Target: a bacterial HPt domain-containing protein.

Target sequence: MPTPDTTSPDRITVSIDRDLEDIVPIFLANRGKDVRTLRESLERKDFETIRMLGHRMKGDGGGYGFHTVSEIGGALELAAGRHDSPAIERLTHQLEDFLARVSVVYR

Starting nanobody, numbered sequentially rather than by an antibody scheme: QVQLVESGGGLVQPGGSLRLSCAASGFTFSIYFMNWVRQPPGKGLEWVSGIHIKAKFKTYADSVEGRFTIIRDNDKKMVYLQMTSLKTEDTAVYYCAKDKEPGSFGSGDLEDLESEGQGTQVTVSS

Structure prediction before any mutation:
Amino acid sequence: MPTPDTTSPDRITVSIDRDLEDIVPIFLANRGKDVRTLRESLERKDFETIRMLGHRMKGDGGGYGFHTVSEIGGALELAAGRHDSPAIERLTHQLEDFLARVSVVYR
Amino acid sequence: QVQLVESGGGLVQPGGSLRLSCAASGFTFSIYFMNWVRQPPGKGLEWVSGIHIKAKFKTYADSVEGRFTIIRDNDKKMVYLQMTSLKTEDTAVYYCAKDKEPGSFGSGDLEDLESEGQGTQVTVSS
Repeated sequence: MPTPDTTSPDRITVSIDRDLEDIVPIFLANRGKDVRTLRESLERKDFETIRMLGHRMKGDGGGYGFHTVSEIGGALELAAGRHDSPAIERLTHQLEDFLARVSVVYR
Repeated sequence: QVQLVESGGGLVQPGGSLRLSCAASGFTFSIYFMNWVRQPPGKGLEWVSGIHIKAKFKTYADSVEGRFTIIRDNDKKMVYLQMTSLKTEDTAVYYCAKDKEPGSFGSGDLEDLESEGQGTQVTVSS
């Protein structure tokens, strides 16, 4: 069994308006689905789908206060416009890593 | 199936007030961001206002801010648009629209919206 204190430095804490507490899990689950859709779309060279997802993440991330999601979304939108497959792959990994590490606190 | 039924339009003088209603059915209303969009005569659709599932989070196009108020009632599955200080440029067919994705926060982008209704005509004229 691992020691109890091996994971603490890796969490990314995000402070979110308490009124959003019951919908934040849906928002985050949808971003998990987006990781899969981004990978599938990139394999097909479907850059329009990637642009649309990036645009949506940019706006919704900003609205909820998930600024990392918003920044990744904006970068995905731009990379899709350039057909920049390596950038899209890197940004998709960054999104997946964020979702694995995020810890939400409500204010 | 998604149904959005708009009502409450009519003829009103400049400076007047009007309240639009949208009755929603066929989807889980309480988890979708809701919007009003409009189509002025001879023009394309334009976004007017949106309201998050937590009704305190509302947004407005610059042209209507301060004059229009969006309201939702999750129990009755209704969205309203309270319009005041109406101008002739507010003349349009008004449509209720939901965002396609549950839990969205609304971008004001028409491609993210789903509109099914016939709309309701608002005419502001002397």

All structures and binding effects here are computed predictions, untested by experiment.

## Round 1: Lys56 and Pro102

Problem: Binder Lys56 forms salt bridges with target Asp17 and Asp19, and binder Pro102 makes a backbone hydrogen bond to target Asn30. How do K56Y and P102T affect affinity?

Solution: Predicted affinity falls sharply, so the starting nanobody remains the working design. The variant has no reliable pose to inspect, but removing a positive charge beside the aspartates is a plausible cause.

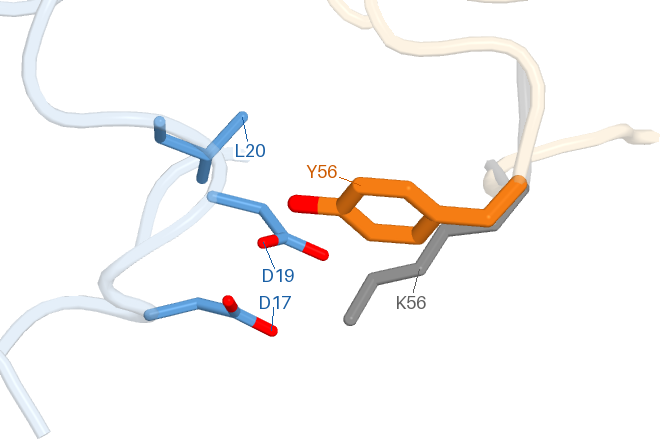
K56Y, overlaid on the earlier pose, with the old side chain gray, the new one orange and target Asp17, Asp19 and Leu20 blue. Only one of the repeated predictions is pictured each time, with dashes for its possible hydrogen bonds; only those that persist from model to model count as bonds in the text.

## Round 2: His52 and Lys54

Problem: Binder His52 hydrogen-bonds to target Tyr64, and binder Lys54 pairs with target Asp22. True or false: H52W with K54N weakens binding.

Solution: True, predicted binding weakens, and neither change is kept. Trp52 rests against target Leu20 and Tyr64 without the hydrogen bond, while Asn54 finds no lasting contact. Added bulk apparently cannot replace those polar interactions.

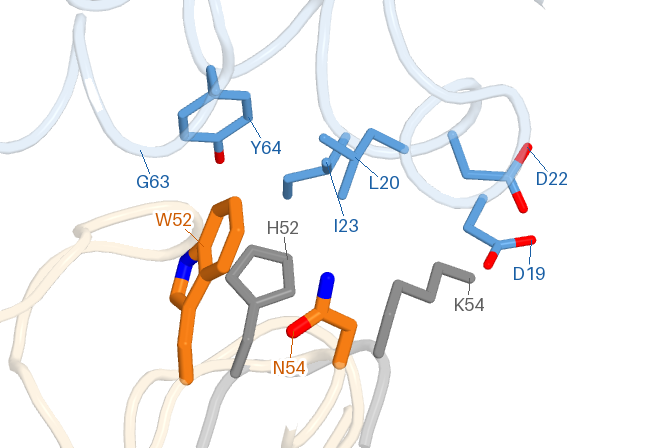
H52W and K54N near target Leu20, Asp22 and Tyr64.

## Round 3: Lys54 and Phe57

Problem: Binder Lys54 touches target Asp19 and pairs with Asp22, while binder Phe57 covers target Asp17 and Leu20. Do K54R and F57N improve, impair or maintain binding?

Solution: They are predicted to impair it and are dropped. Arg54 keeps the salt bridge and hydrogen-bonds to the Asp19 backbone, but Asn57 disengages. Losing the aromatic cover over Leu20 seems the likelier cost.

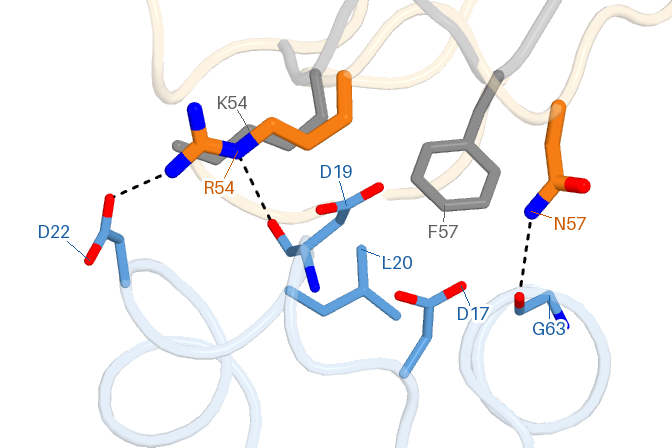
K54R and F57N near target Asp17, Asp19, Leu20 and Asp22.

## Round 4: Ile53 and Lys54

Problem: Binder Ile53 leans on target Ile23, next to binder Lys54's salt bridge with target Asp22. Do I53R and K54Y reduce affinity?

Solution: No, computed affinity seems steady, and the working design stands. Arg53 still reaches Ile23, while Tyr54 hydrogen-bonds to Asp22 and lies against target Asp19 and Leu20. These contacts may offset the missing salt bridge.

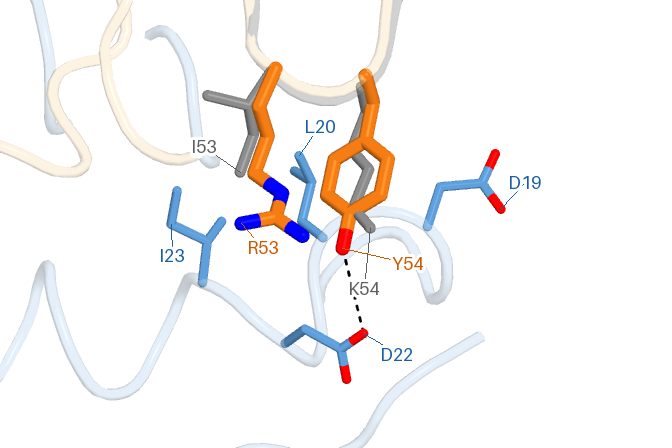
I53R and K54Y near target Asp19, Leu20, Asp22 and Ile23.

## Round 5: Phe57 and Ser104

Problem: Binder Phe57 sits on target Asp17 and Leu20, and binder Ser104 grazes target Asp60 and Tyr64. Where does F57Y with S104E land relative to the working design?

Solution: Far below it in predicted binding, so it is discarded. No dependable pose emerges. Repulsion between Glu104 and Asp60 is one possibility, though the tyrosine could also contribute.

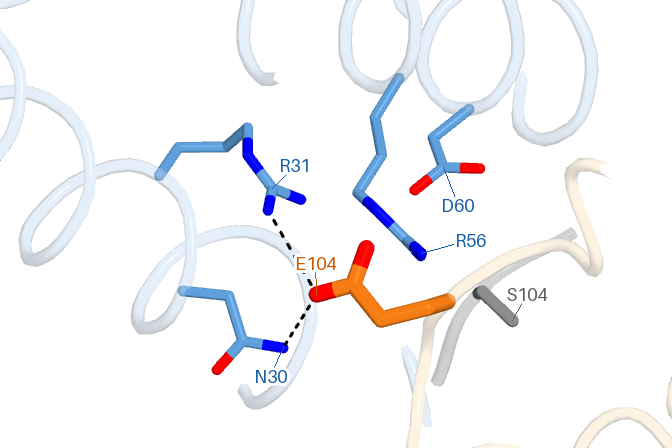
S104E near target Asn30, Arg31, Arg56 and Asp60.

## Round 6: Glu101 and Gly103

Problem: Binder Glu101 bonds with target Asn30, Arg31 and Arg56, but lies near the target's negative Asp34 and Asp60. Binder Gly103's backbone hydrogen-bonds to target Tyr64. Evaluate the effect of E101H and G103A on affinity.

Solution: No discernible effect is predicted, and neither is adopted. His101 hydrogen-bonds to target Arg56, while Ala103 keeps the backbone bond and meets target Ile26. Less repulsion and new nonpolar contact may balance the lost salt bridges.

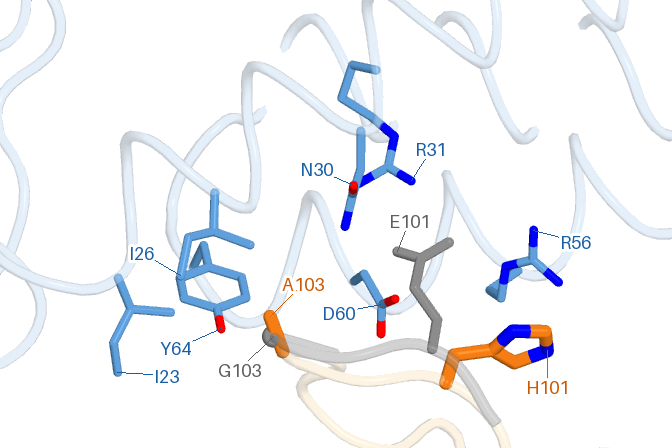
E101H and G103A near target Ile26, Arg31, Arg56 and Tyr64.

## Round 7: His52 and Ser104

Problem: Binder His52 hydrogen-bonds to target Tyr64, and binder Ser104 brushes target Asp60 and Tyr64. True or false: H52F with S104D makes a weaker binder.

Solution: True, by prediction, so both are set aside. Phe52 contacts target Leu20 and Tyr64 but cannot hydrogen-bond. Asp104 bonds with target Asn30 and Arg31, yet sits near the like-charged Asp60. The pose shifts and binder Lys56 loses its salt bridges, so the losses probably outweigh the gains.

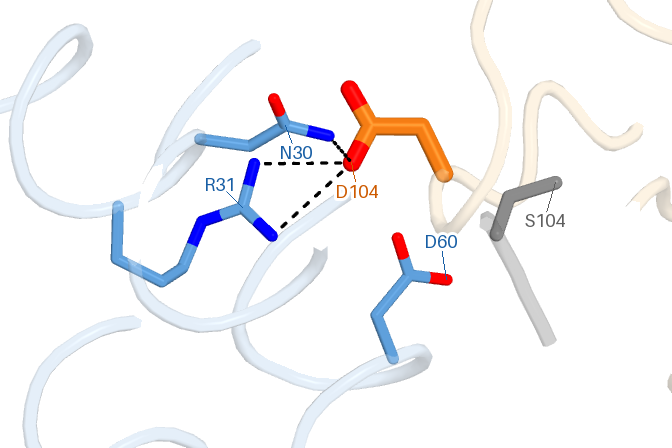
S104D near target Asn30, Arg31 and Asp60.

## Round 8: Ile53 and Pro102

Problem: Binder Ile53 contacts target Ile23, and binder Pro102's backbone bonds to target Asn30. Estimate whether I53P with P102E improves, impairs or maintains binding.

Solution: It is expected to impair binding and is not kept. Both contacts survive, and Glu102 also reaches target Ile26, so the contacts do not readily explain the decline. Proline at 53 may constrain its loop unfavorably.

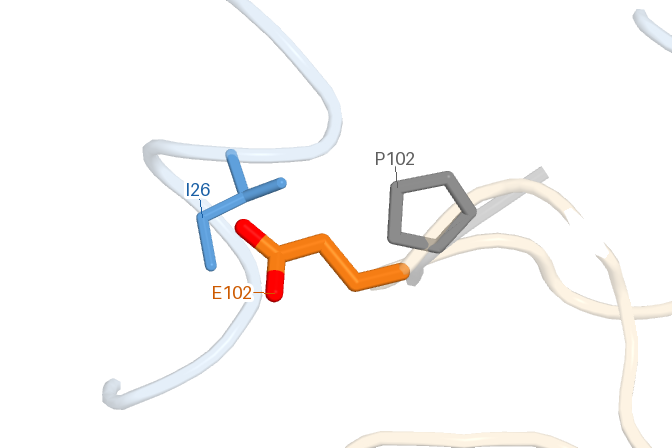
P102E near target Ile26.

## Round 9: Ile53 and Lys56

Problem: Binder Ile53 rests on target Ile23, and binder Lys56 pairs with target Asp17 and Asp19. Do I53T and K56R reduce affinity?

Solution: No, modelled affinity seems to increase, and this becomes the working design. Thr53 only skims Ile23, while binder Arg56 preserves the salt bridges. Binder Ile31 and Pro102 now meet target Ile26, and binder His52 settles against target Tyr64. This closer fit may explain the gain, which cannot be assigned to either change.

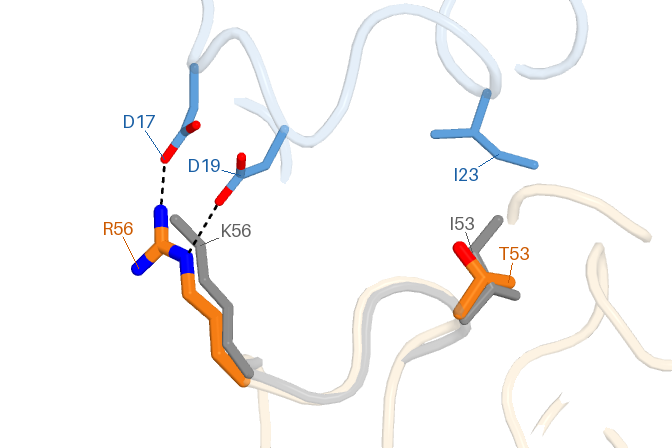
I53T and K56R near target Asp17, Asp19 and Ile23.

## Round 10: Glu101 and Gly103

Problem: Binder Glu101 engages target Asn30, Arg31 and Arg56 close to Asp60, while binder Gly103 offers just its backbone bond to target Tyr64. Where does E101D with G103F land against the working design?

Solution: Above it in predicted binding, and both changes carry forward. Asp101 keeps the salt bridge to target Arg56 and no longer approaches Asp60. Phe103 retains the backbone bond and spreads over target Ile23 and Ile26. Burying that hydrophobic surface and easing repulsion could both help.

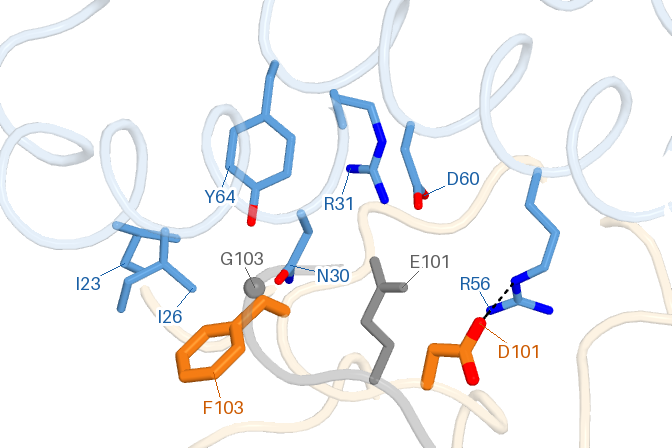
E101D and G103F near target Ile23, Ile26, Arg56, Asp60 and Tyr64.

## Round 11: His52 and Asp101

Problem: Binder His52 touches and hydrogen-bonds to target Tyr64, and binder Asp101 pairs with target Arg56. What do H52W and D101F do to affinity?

Solution: Computed affinity drops steeply, and both are rejected. Trp52 lies against target Leu20, Ile23 and Tyr64, and Phe101 against target Arg56, but the hydrogen bond and salt bridge are gone. Binder Phe103 also leaves Ile23, perhaps crowded out by the tryptophan.

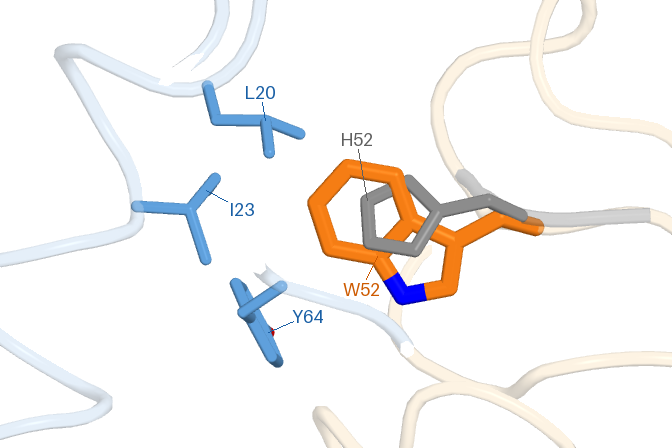
H52W near target Leu20, Ile23 and Tyr64.

## Round 12: Phe57 and Asp101

Problem: Binder Phe57 covers target Asp17, Asp19 and Leu20, and binder Asp101 forms a salt bridge with target Arg56. True or false: F57W with D101S weakens binding.

Solution: True, predicted binding is weaker, so the working design holds. Trp57 covers the same residues, while Ser101 offers target Arg56 only a hydrogen bond. The lost charge pairing is the more visible suspect.

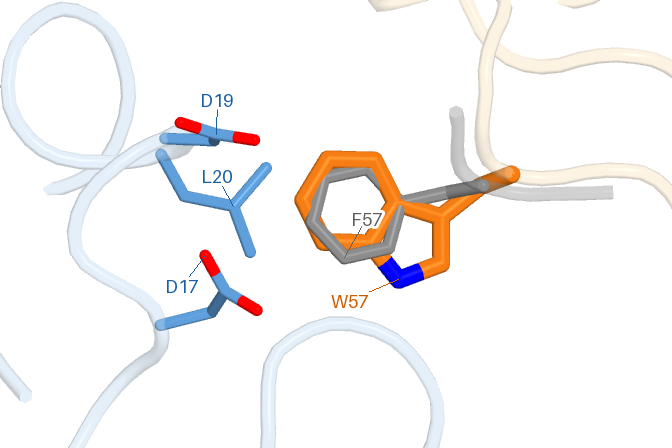
F57W near target Asp17, Asp19 and Leu20.

## Round 13: Asp101 and Leu113

Problem: Binder Asp101 pairs with target Arg56, whereas binder Leu113 has no persistent target contact. Do D101E and L113F improve, impair or maintain binding?

Solution: They are predicted to impair it severely and are dropped. The pose is too uncertain to read. Earlier working designs accommodate Glu101, so Phe113 may disturb the binder's own structure, or glutamate may fit poorly now that binder Phe103 is present.

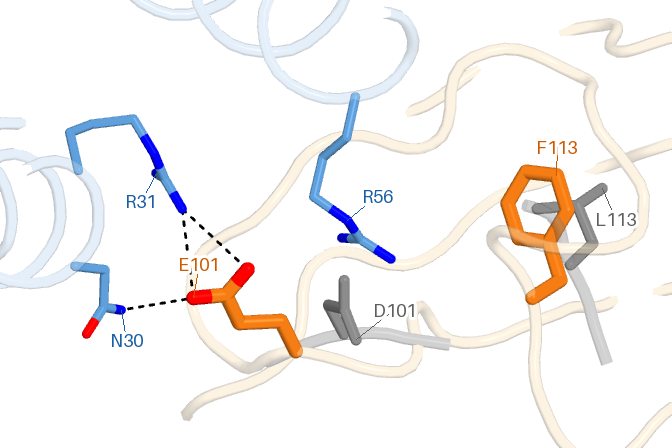
D101E and L113F, shown with target Asn30, Arg31 and Arg56.

## Round 14: His52 and Phe57

Problem: Binder His52 bonds to target Tyr64, and binder Phe57 lies across target Asp17, Asp19 and Leu20. Do H52I and F57I reduce affinity?

Solution: Yes, modelled affinity seems to fall greatly, and neither is kept. Ile57 retains the same neighbors, but Ile52 loses Tyr64 and only brushes Asp19 and Leu20. Binder Arg56 also loses its bridge to Asp17. This suggests that hydrophobicity cannot substitute for histidine's hydrogen bond, though position 57 may share the blame.

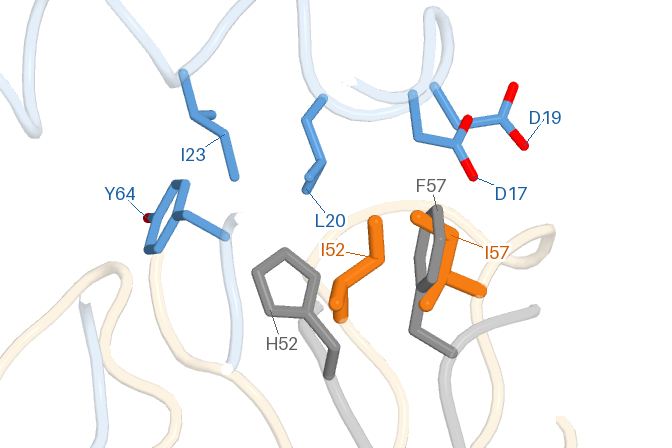
H52I and F57I near target Asp17, Asp19, Leu20 and Tyr64.

## Round 15: Arg56 and Lys100

Problem: Binder Arg56 pairs with target Asp17 and Asp19, while binder Lys100 grazes the target's own Arg56. Where does R56K with K100R land relative to the working design?

Solution: On par in predicted binding, so nothing is adopted. Lys56 keeps the salt bridges, and Arg100 sits near the positive target Arg56 without evident net cost. Either basic residue appears to serve at binder position 56.

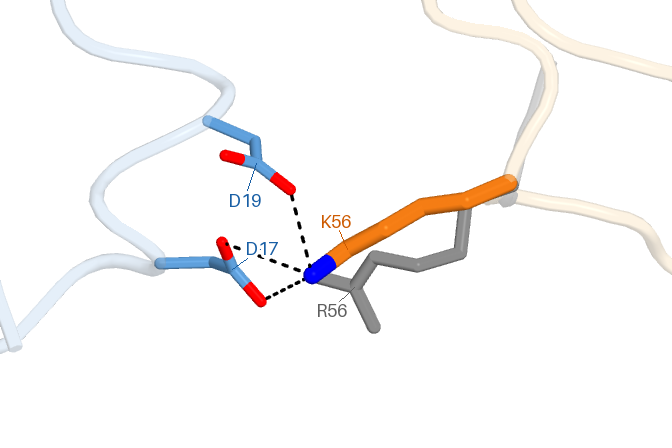
R56K near target Asp17 and Asp19.

## Round 16: Leu110 and Leu113

Problem: Neither Leu110 nor Leu113 of the binder consistently touches the target. Evaluate the effect of L110P and L113F on affinity.

Solution: Predicted affinity decreases sharply, so both leucines stay. The new residues also lack stable target contacts, yet binder His52 loses target Tyr64, and binder Lys54 loses target Ile23. The effect is probably indirect, perhaps through reshaping of the long binding loop.

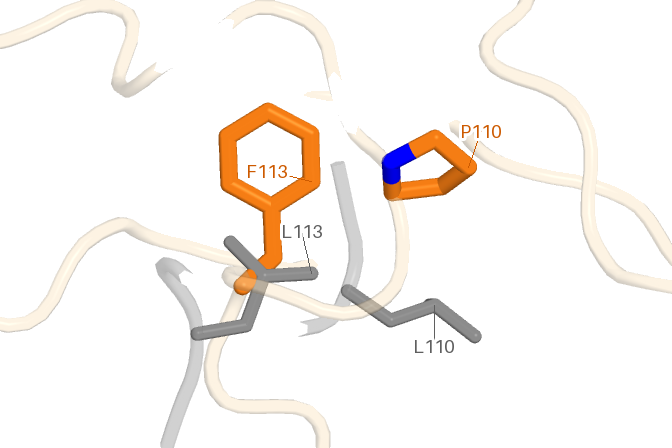
L110P and L113F, with no target residue close enough to draw.

## Round 17: Thr53 and Pro102

Problem: Binder Thr53 skims target Ile23, and binder Pro102 now has no lasting target contact. True or false: T53I with P102E makes a weaker binder.

Solution: False, it is predicted to bind more strongly and becomes the working design. Ile53 sits against Ile23, while Glu102 has no regular partner on the target. Binder Asp99 gains a salt bridge to target Arg56, binder Phe105 meets target Leu20, and binder Gly106's backbone bonds to target Asp60. Restored hydrophobic contact may help, but round 9 improves while removing Ile53, so a better-seated loop may matter as much.

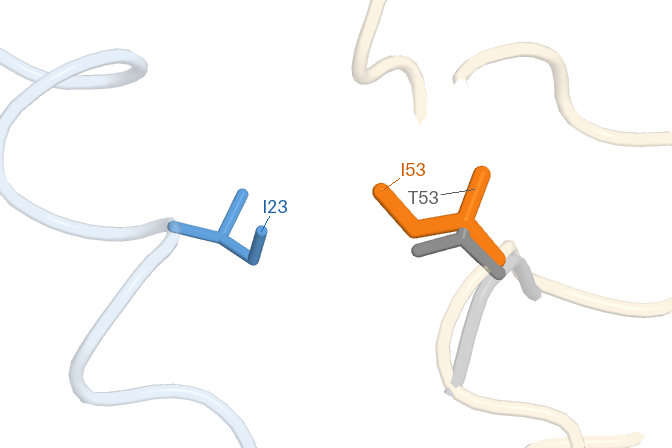
T53I near target Ile23.

## Round 18: Phe103 and Ser104

Problem: Binder Phe103 covers target Ile23 and Ile26, and binder Ser104 lightly touches target Arg56, Asp60 and Tyr64. Estimate whether F103Y with S104N improves, impairs or maintains binding.

Solution: It is expected to impair binding and is set aside. Tyr103 keeps the same contacts, and Asn104 presses on Asp60. Binder Asp99 loses its salt bridge and binder Phe105 leaves target Leu20, suggesting that the larger side chains displace the loop.

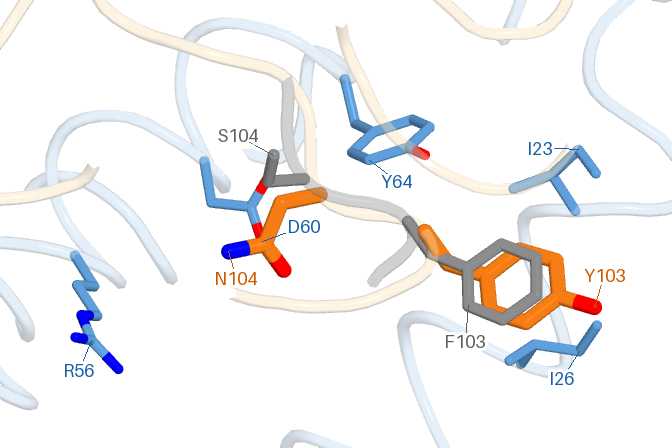
F103Y and S104N near target Ile23, Ile26, Arg56, Asp60 and Tyr64.

## Round 19: Phe103 and Leu110

Problem: Binder Phe103 lies on target Ile23 and Ile26, while binder Leu110 makes no sustained target contact. Do F103G and L110P reduce affinity?

Solution: Yes, computed affinity seems to plunge, and both are rejected. Gly103 keeps the backbone bond to target Tyr64 but loses the isoleucines. The missing ring is a likely cause, although Pro110 also features in round 16's large loss.

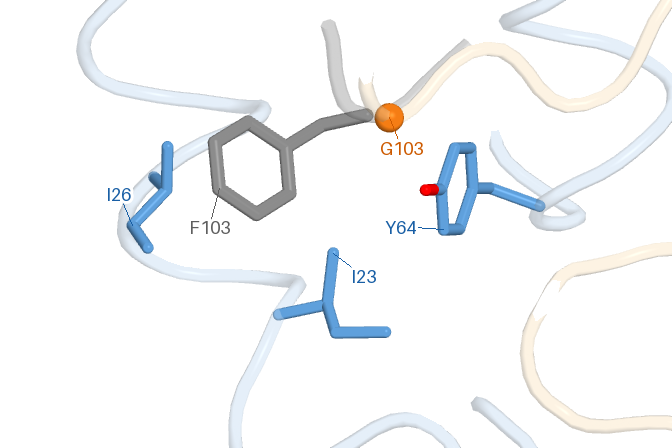
F103G near target Ile23, Ile26 and Tyr64.

## What the predictions favor

The best design comes from round 17 and carries K56R, E101D, P102E and G103F, with position 53 back to isoleucine. It is predicted to bind far better than the start, with a confidently modelled interface.

Final sequence: QVQLVESGGGLVQPGGSLRLSCAASGFTFSIYFMNWVRQPPGKGLEWVSGIHIKARFKTYADSVEGRFTIIRDNDKKMVYLQMTSLKTEDTAVYYCAKDKDEFSFGSGDLEDLESEGQGTQVTVSS

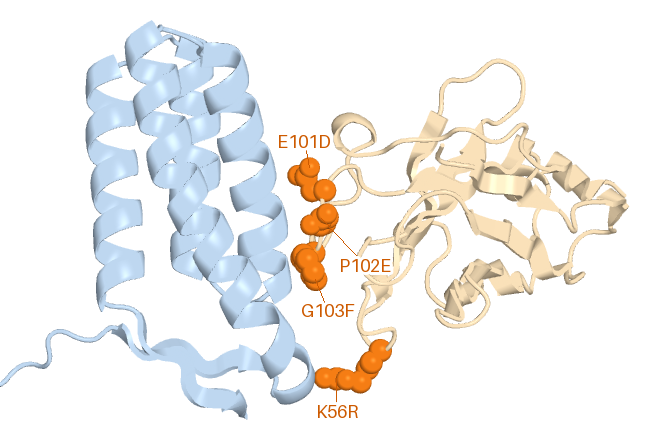
The final complex, with the target pale blue, the binder pale orange and side chains that differ from the start as orange spheres.

The predictions favor hydrophobic cover for target Leu20, Ile23, Ile26 and Tyr64, supplied by binder Phe57, Phe103 and Phe105, along with Ile53 at a more tolerant position. At binder position 52 they favor histidine, with its hydrogen bond to target Tyr64.

Around this center, they favor complementary charges. Binder position 56 suits lysine or arginine facing target Asp17 and Asp19, and position 54 suits a side chain that can bond to target Asp22. Binder Asp99, Asp101 and Asp112 gather around target Arg56, and binder Glu111 pairs with target Arg51.

Because changes come in pairs, individual warnings remain inferences. On the binder, the predictions argue against replacing His52, removing the charge at 56 or from Asp101, shrinking Phe57 or Phe103, enlarging Ser104, or placing proline at 53. They also favor leaving Leu110 and Leu113 alone, even though neither holds the target directly.